# Designing an antibody against a DUF4160 domain-containing protein

The target is a DUF4160 domain-containing protein from Burkholderiales.

Target sequence: MKPKIAWVILNMPAVLPPFRAWRIVIYPNDHRPPHVHVLGVEEHARFELLCDLARVKLYSQKGFTLQQLRQLAAYLTRHIGQLCQQWENIHG

Starting antibody Fv, with each chain numbered sequentially: VH: EVQLVESGGGLVQPGGSLRLSCAASGFNFRENSMHWVRQAPGKGLEWVASIDAYDGDTYYADSVKGRFTISADTSKNTAYLQMNSLRAEDTAVYYCARSSILLTGNPEDDRTYWGQGTLVTVSS VL: DIQMTQSPSSLSASVGDRVTITCRASQDIDDWLAWYQQKPGKAPKLLIYSASNLASGVPSRFSGSRSGTDFTLTISSLQPEDFATYYCQQGYIVSSVLTFGQGTKVEIK

Predicted structure:
């Protein structure tokens, strides 16, 4: 049996396909400003969704390299319209 | 091309006030942080204050907290430094600088761009 | 707060010498470090960004490297125009707080 927290994370609906091995999620209990979480085994990042600019801003991270964060930011930006809509569907 | 033009420096007595301006062009102002960095005569570079032009969050060095206020007017692409209760030790060249709040695929977007500076002299 | 410890404070060197300047960060800052050159009466000029990337128009005799929290600027063969003061600067991940080393003055021997 996996630990309860790991099992919950694995069953939480992702808002995008995983990027590499990292899951992209929006937590239902989060507060504004709009943001997404990127989750790996030991990695975590929060990116703010600057929906009016169609860009993402790194808010915090642990465990990622700068190159990985640039790749994540590019991936999230390509899907920014979908992410902003999903944030509003969940929290709006 | 990125341009930053500082203005508003000059001679002022201790206890006085000045407002510095940094007119910016050549980039999307709201995708950037704006910074003030000063250099006293014969001394090194000292960060003074920063503002995130997207959300308006401000940050100050301890040496200026309560006396200096950074602000931005996005409609004019201009950052400001309101300096109150000036002291002799505030005498310096004040540089405006900008850095991106975004991660792009281009590492050159990490670099800080600088203006040419404006001199503030606080003297009796 | 992150502290940057730059060494040496000054050095004397001859044209053609290999010069190294170091900065140590008080905590992990990844590759988020820049090197600047400043001549009297001028604004700082960017040399190296993201620890090791040469800025446009900067001669290839300048290079930067990182080992953990230790960063090095190297001038492989010092030229007359390289006598200046050098600063490291950190801004960890789109930081709005900047921190500078105290500077290294490179003087002619």
């Amino acid at each position: 049996m996996k630990p309860k927290i790991a099992w919950v994370i694995l069953n939480m609906p992702a808002v995008l396909p995983p990027f590499r091995a990292w899951r992209i999620v929006i937590y239902p209990n989060d507060h504004r400003p709009p943001h997404v979480h990127v989750l790996g085994v030991e990695e975590h990042a929060r990116f703010e969704l600057l929906c009016d600019l169609a860009r993402v801003k790194l808010y915090s991270q642990k465990g990622f390299t700068l190159q990985q964060l640039r790749q994540l930011a590019a991936y999230l930006t390509r899907h920014i319209g979908q992410l902003c809509q999903q944030w509003e569907n969940i929290h709006g | 091309e990125v341009q930053l033009v500082e203005s508003g420096g000059g001679l002022v007595q201790p206890g006085g006030s000045l407002r510095l301006s940094c007119a910016a062009s050549g980039f999307n102002f709201r995708e950037n942080s704006m910074h003030w960095v000063r250099q006293a005569p014969g001394k090194g570079l000292e960060w003074v204050a920063s503002i995130d032009a997207y959300d308006g969050d401000t940050y100050y060095a301890d040496s200026v907290k309560g006396r200096f206020t950074i602000s931005a007017d996005t409609s004019k692409n201009t950052a400001y430094l309101q300096m109150n209760s000036l002291r002799a030790e505030d005498t310096a060249v004040y540089y405006c600088a900008r850095s991106s709040i975004l991660l792009t695929g281009n590492p050159e977007d990490d670099r800080t761009y600088w203006g040419q500076g404006t001199l503030v002299t606080v003297s009796s | 707060d992150i502290q940057m410890t730059q060494s040496p404070s000054s050095l004397s060197a001859s044209v053609g010498d290999r010069v190294t300047i170091t900065c140590r960060a008080s905590q992990d800052i990844d590759d988020w470090l820049a090197w600047y050159q400043q001549k009297p009466g001028k604004a700082p000029k960017l040399l190296i960004y993201s620890a090791s990337n040469l800025a446009s128009g900067v001669p290839s005799r300048f290079s930067g490297s990182r080992s953990g929290t230790d960063f090095t600027l190297t001038i492989s063969s010092l030229q007359p125009e390289d006598f200046a003061t050098y600063y490291c600067q950190q801004g960890y991940i789109v930081s709005s707080v900047l921190t500078f080393g105290q500077g290294t003055k490179v003087e002619i021997k």

Every structure and mutation effect here comes from computer prediction, not from measurement.

## Heavy I101->A

Heavy I101, in CDR-H3, only grazes target L50 and K57. How does shortening it to alanine change predicted affinity?

Prediction: It probably lowers it greatly. The candidate has no reliable pose on the target and is dropped. Such slight contacts do not explain the loss, though the isoleucine may help shape its loop.

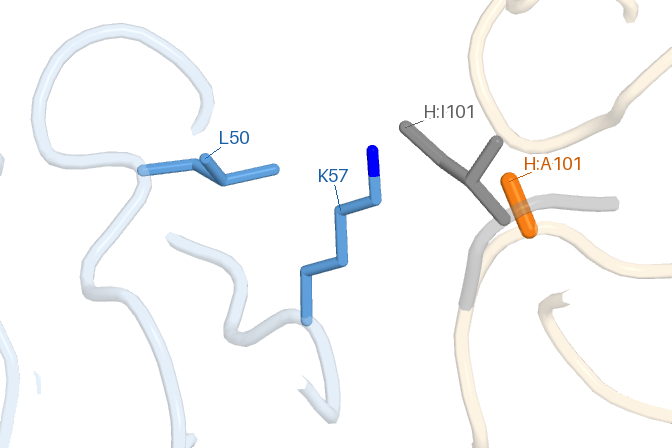
Heavy I101->A beside target L50 and K57, with the old side chain gray, the new one orange and target residues blue, as in all close-ups. In every panel, a dashed line is a polar contact in that particular model; only those that persist from model to model count as bonds in the text.

## Heavy E31->Y + heavy L102->Q

Heavy E31 in CDR-H1 forms a salt bridge with target R55, and heavy L102 in CDR-H3 rests against that same arginine. Would you label this pair beneficial, detrimental or neutral?

Prediction: Strongly detrimental. No convincing complex emerges, and the starting design stays. Losing both a complementary charge and a nonpolar contact at R55 is a plausible cause, but their shares cannot be separated.

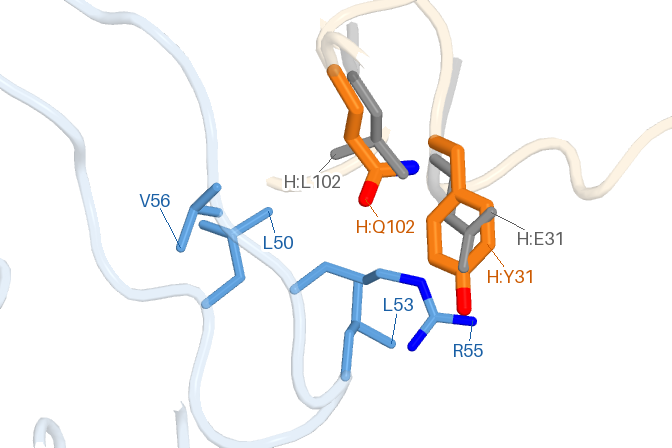
Heavy E31->Y + heavy L102->Q with target L50, L53, R55 and V56.

## Heavy L102->G + light S96->D

This candidate removes the heavy L102 side chain that lies against target R55. It also puts a charge at light S96, a CDR-L3 residue with no lasting target contact. True or false: these mutations would favor binding.

Prediction: False; they would disfavor it. The pose is uncertain, and neither is kept. Glycine may sacrifice packing and loosen the loop, although the aspartate could also be responsible.

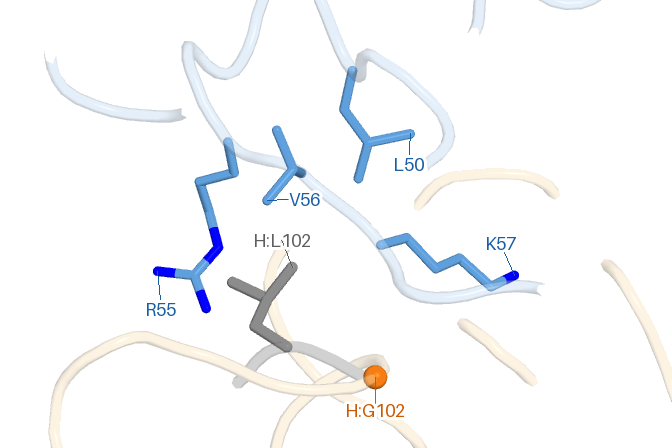
Heavy L102->G with target L50, R55, V56 and K57.

## Heavy I101->N

Here heavy I101, at the fringe of target L50 and K57, becomes a polar residue of similar size. In which direction does predicted binding move?

Prediction: Downward. Again the antibody has no dependable placement, so isoleucine stays. With both alanine and asparagine faring worse, the position seems to need nonpolar bulk, perhaps to support CDR-H3.

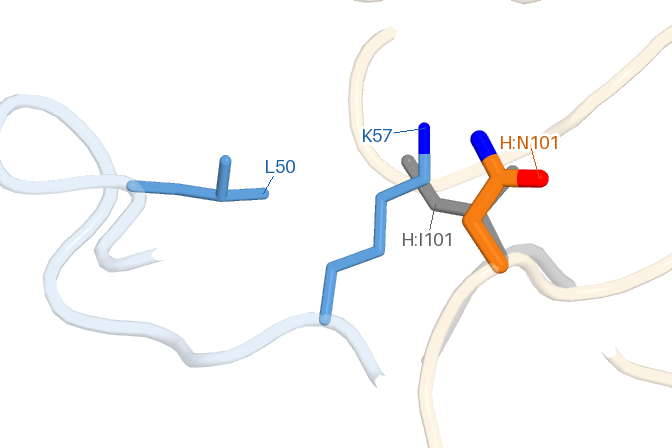
Heavy I101->N with target L50 and K57.

## Heavy L102->F + light G91->A

Heavy L102, which packs against target R55, becomes aromatic. Light G91 in CDR-L3, which makes no consistent target contact, gains a methyl group. Is this candidate predicted to bind more strongly?

Prediction: Yes, it appears to, and both mutations enter the best design so far. Heavy F102 spreads across target L50, L53, R55, V56 and K57. Heavy I101 now packs against target K57, while heavy L103 leaves target L58.

The broad ring plausibly suits this patch of nonpolar side chains and the hydrocarbon stems of arginine and lysine. Light A91 still makes no steady contact, but an indirect contribution cannot be excluded.

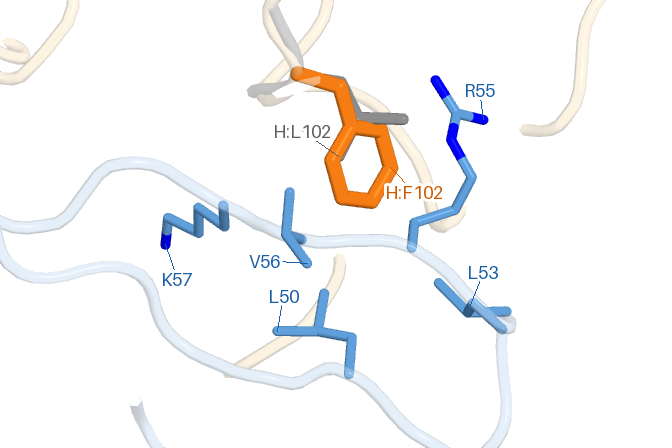
Heavy L102->F with target L50, L53, R55, V56 and K57.

## Heavy D110->S

Heavy D110 in CDR-H3 forms a salt bridge with R70 on a target helix. How does a small, uncharged serine change predicted affinity?

Prediction: It probably leaves it about the same, and the mutation is not adopted. The serine only brushes R70. Heavy L103 regains target L58, and heavy F102 loses target L53. The bridge may be worth little because water competes for both charges.

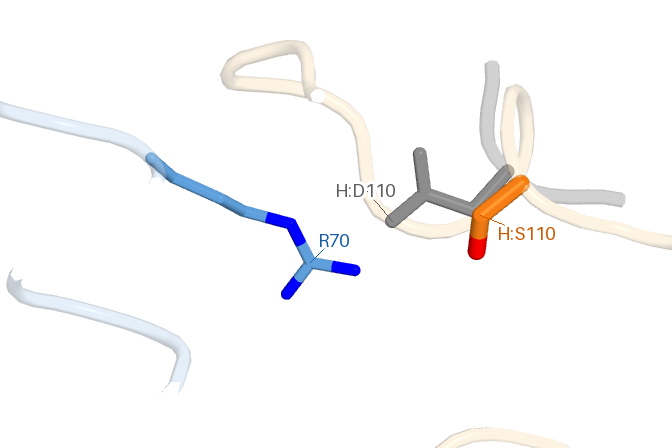
Heavy D110->S with target R70.

## Heavy E31->K

This mutation reverses the charge of heavy E31, the salt-bridge partner of target R55. Is it beneficial, detrimental or neutral?

Prediction: Strongly detrimental. The candidate lacks a credible pose and is set aside. Lysine probably replaces attraction to R55 with repulsion. Along with the earlier tyrosine candidate, this suggests a preference for an acid here.

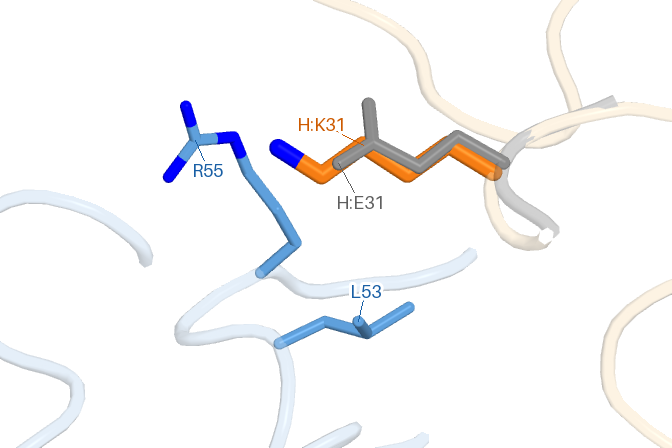
Heavy E31->K with target L53 and R55.

## Heavy T112->I

Heavy T112 lies near the end of CDR-H3 and has no regular contact with the target. True or false: isoleucine here would favor binding relative to the best design so far.

Prediction: True, and the mutation is carried forward. Isoleucine makes no steady target contact either, so contacts do not explain the gain. It might stabilize the base of the loop.

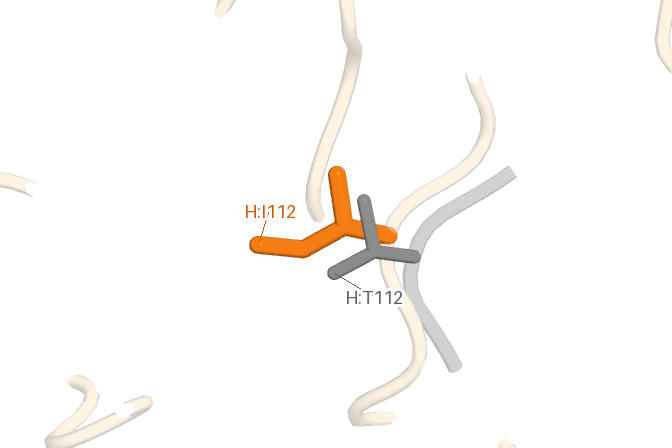
Heavy T112->I, with no target residue near enough to be drawn.

## Heavy R30->S

Heavy R30 in CDR-H1 forms a salt bridge with D52 in a target loop. Which way does predicted binding move with serine in its place?

Prediction: Sharply downward, so arginine stays. Serine makes no lasting target contact, and heavy L103 also loses its packing against target L66. The long, positive side chain probably anchors this edge of the interface. Compare heavy D110: salt bridges can differ widely in their predicted worth.

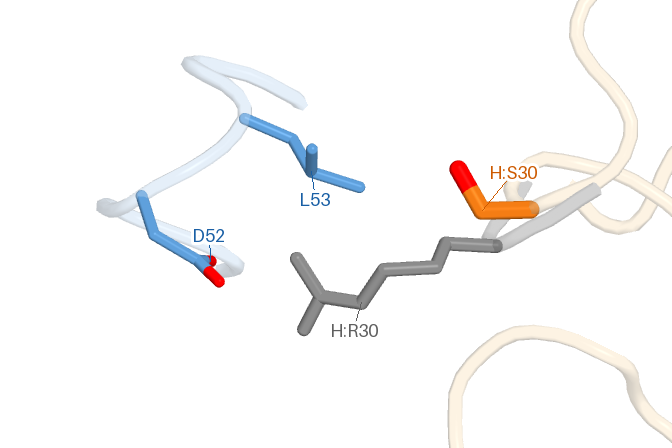
Heavy R30->S with target D52 and L53.

## Heavy F102->L + light W32->Y

Heavy F102, which covers target L50, L53 and R55 through K57, returns to leucine. Light W32 in CDR-L1, which leans on target L66, becomes a smaller aromatic. Is this candidate predicted to bind more strongly?

Prediction: No, it appears to bind more weakly, and neither mutation is kept. Leucine packs only against R55, while tyrosine still reaches L66. Heavy L103 trades target L66 for A73, and light V94 loses target Y59. Reduced coverage at heavy 102 is a likely cause, but the tyrosine may contribute.

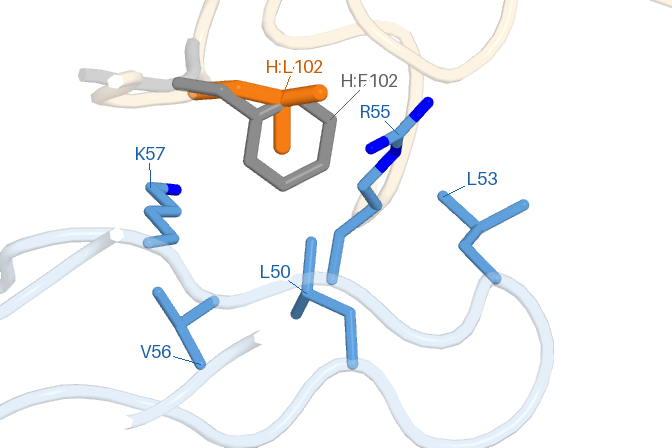
Heavy F102->L with target L50, L53, R55, V56 and K57.

## Heavy G105->L

Heavy G105 in CDR-H3 has no side chain and only skims target R70. How does leucine change predicted affinity?

Prediction: It probably raises it substantially, and this becomes the best design so far. The leucine settles against target R70, Q71 and A74. It seems to cover unused helix surface, where the small alanine leaves room and the longer side chains offer nonpolar stems.

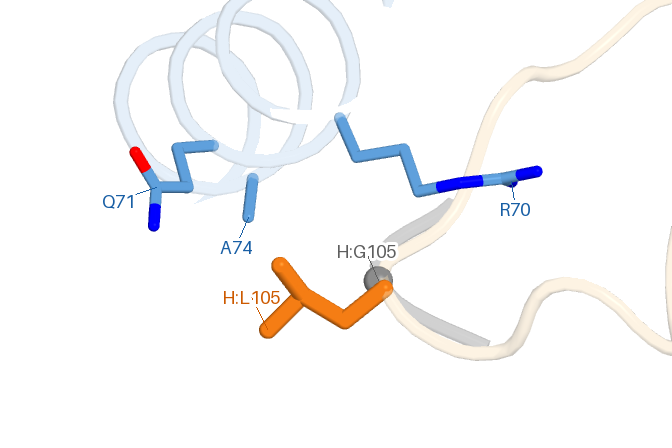
Heavy G105->L with target R70, Q71 and A74.

## Light D30->R

Light D30 in CDR-L1 hydrogen-bonds to the backbone of target L66. Which label fits a switch to arginine: beneficial, detrimental or neutral?

Prediction: Detrimental, so aspartate remains. Arginine bonds to the backbone of target G63 and packs against target T65. Light D31 takes over the L66 bond, and light W32 adds target T65 and L69, but light S50 loses its hydrogen bond to target R70.

New contacts need not mean a better fit. An acid may simply be better suited to the start of this helix, where backbone NH groups are exposed.

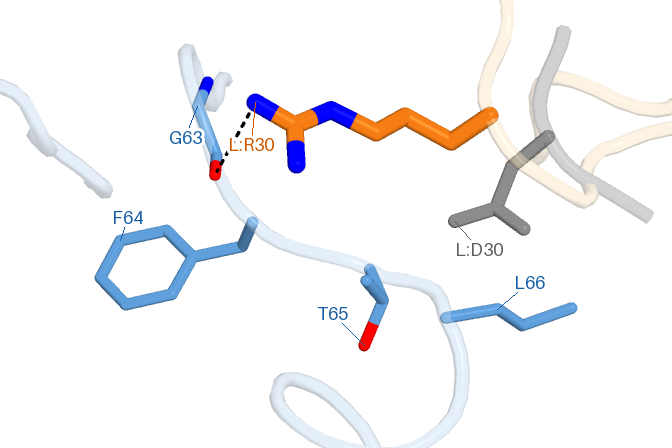
Light D30->R with target G63, F64, T65 and L66.

## Light D31->R

The neighboring light D31 has only marginal contact with target L66. True or false: arginine here would favor binding.

Prediction: False; it would disfavor it, and the candidate is dropped. The arginine merely grazes target T65. Heavy L103 gains target L58 and light W32 gains target L69, but the hydrogen bonds from light D30 to target L66 and light S50 to target R70 disappear. A bulky positive residue may shift the light chain away from these polar partners.

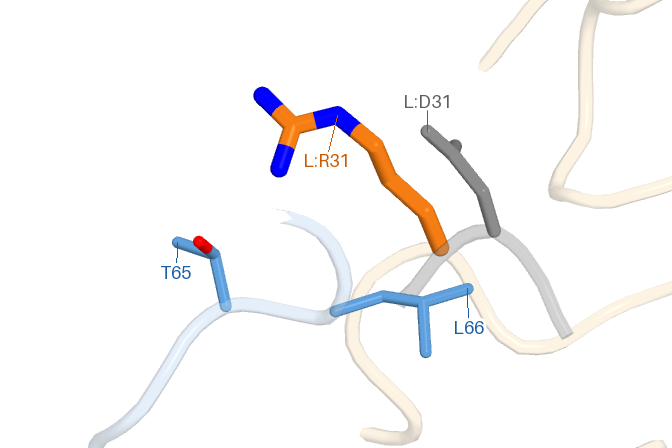
Light D31->R with target T65 and L66.

## Heavy F102->E

The ring of heavy F102 spans target L50, L53 and V56 as well as the positive R55 and K57. Where does predicted binding go with glutamate?

Prediction: Steeply downward, so phenylalanine stays. Glutamate packs against R55 and forms a salt bridge with it, but gives up the rest of the patch. This single mutation suggests that broad nonpolar coverage matters more here than another charge pair.

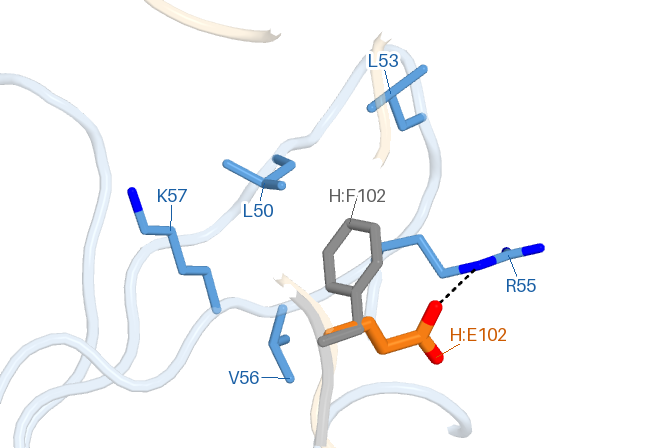
Heavy F102->E with target L50, L53, R55, V56 and K57.

## Heavy F102->Q + heavy T104->D

Heavy F102, on the patch around target R55, becomes polar but neutral. Heavy T104, whose backbone hydrogen-bonds to target R70, becomes acidic. Is this candidate predicted to bind more strongly?

Prediction: No, it appears far weaker and is not adopted. Glutamine packs only against R55, while aspartate preserves the backbone bond. Heavy E31 gains packing against target R55 and heavy I101 against target L50, but heavy L105 loses target R70. Losing the ring fits the earlier results, though the aspartate's effect is not isolated.

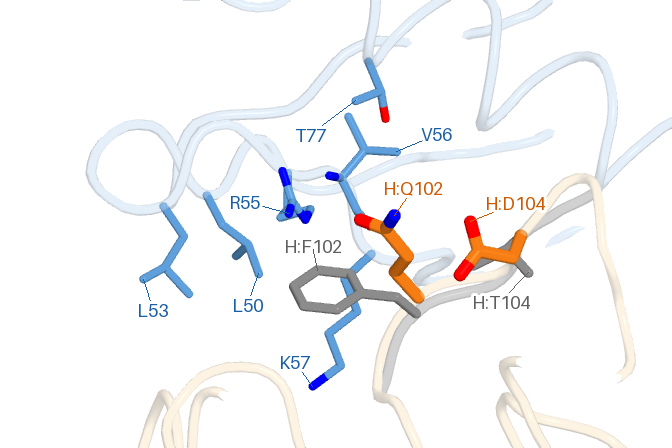
Heavy F102->Q + heavy T104->D with target L50, L53, R55, V56, K57 and T77.

## Heavy D52->E + heavy Y54->G

In CDR-H2, heavy D52 forms a salt bridge with target K57. Heavy Y54 lies against target L50, D52 and L53 and hydrogen-bonds to that aspartate. How does this pair change predicted affinity?

Prediction: It probably lowers it, and neither mutation is kept. Glutamate retains the K57 bridge, but glycine has no steady target contact, and heavy F102 loses target L53. The missing tyrosine is the likelier cause, although the mutations are only seen together.

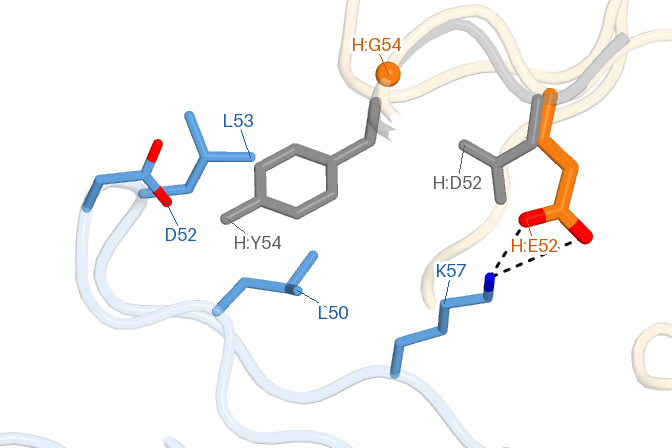
Heavy D52->E + heavy Y54->G with target L50, D52, L53 and K57.

## What the target wants from a binder

The best design overall carries heavy L102->F + heavy G105->L + heavy T112->I + light G91->A. It is predicted to bind far better than the start, with a confidently modelled interface.

Final sequence: VH: EVQLVESGGGLVQPGGSLRLSCAASGFNFRENSMHWVRQAPGKGLEWVASIDAYDGDTYYADSVKGRFTISADTSKNTAYLQMNSLRAEDTAVYYCARSSIFLTLNPEDDRIYWGQGTLVTVSS VL: DIQMTQSPSSLSASVGDRVTITCRASQDIDDWLAWYQQKPGKAPKLLIYSASNLASGVPSRFSGSRSGTDFTLTISSLQPEDFATYYCQQAYIVSSVLTFGQGTKVEIK

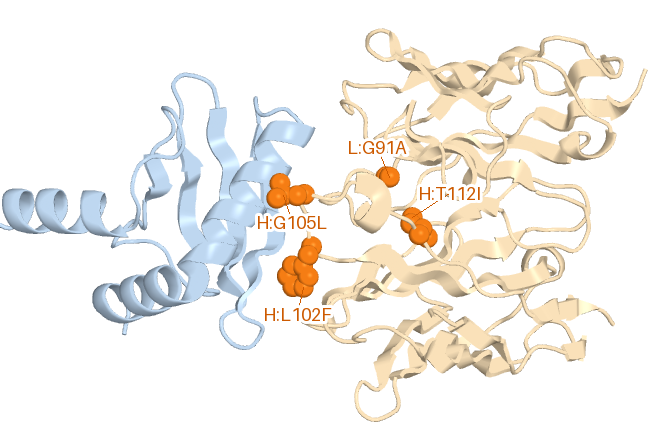
The whole final complex, with the target pale blue, the antibody pale orange and side chains that differ from the start as orange spheres.

The predictions favor nonpolar coverage of two surfaces. The patch from target L50 to K57 suits aromatics, with phenylalanine at heavy 102 and probably tyrosine at heavy 54, alongside isoleucine at heavy 101. The helix from target L66 to A74 suits leucine at heavy 105, with heavy L103 and light W32 also packing there. Isoleucine at heavy 112 is favored for reasons the contacts do not reveal.

Around this packing, the predictions favor complementary charges: arginine at heavy 30 for target D52 and an acid at heavy 31 for target R55. Heavy D52 and D55 pair with target K57, though their individual worth is untested, while the bridge from heavy D110 to target R70 appears dispensable.

They disfavor small or polar residues at heavy 101 and 102, serine at heavy 30, lysine at heavy 31, and arginine in place of the aspartates at light 30 and 31.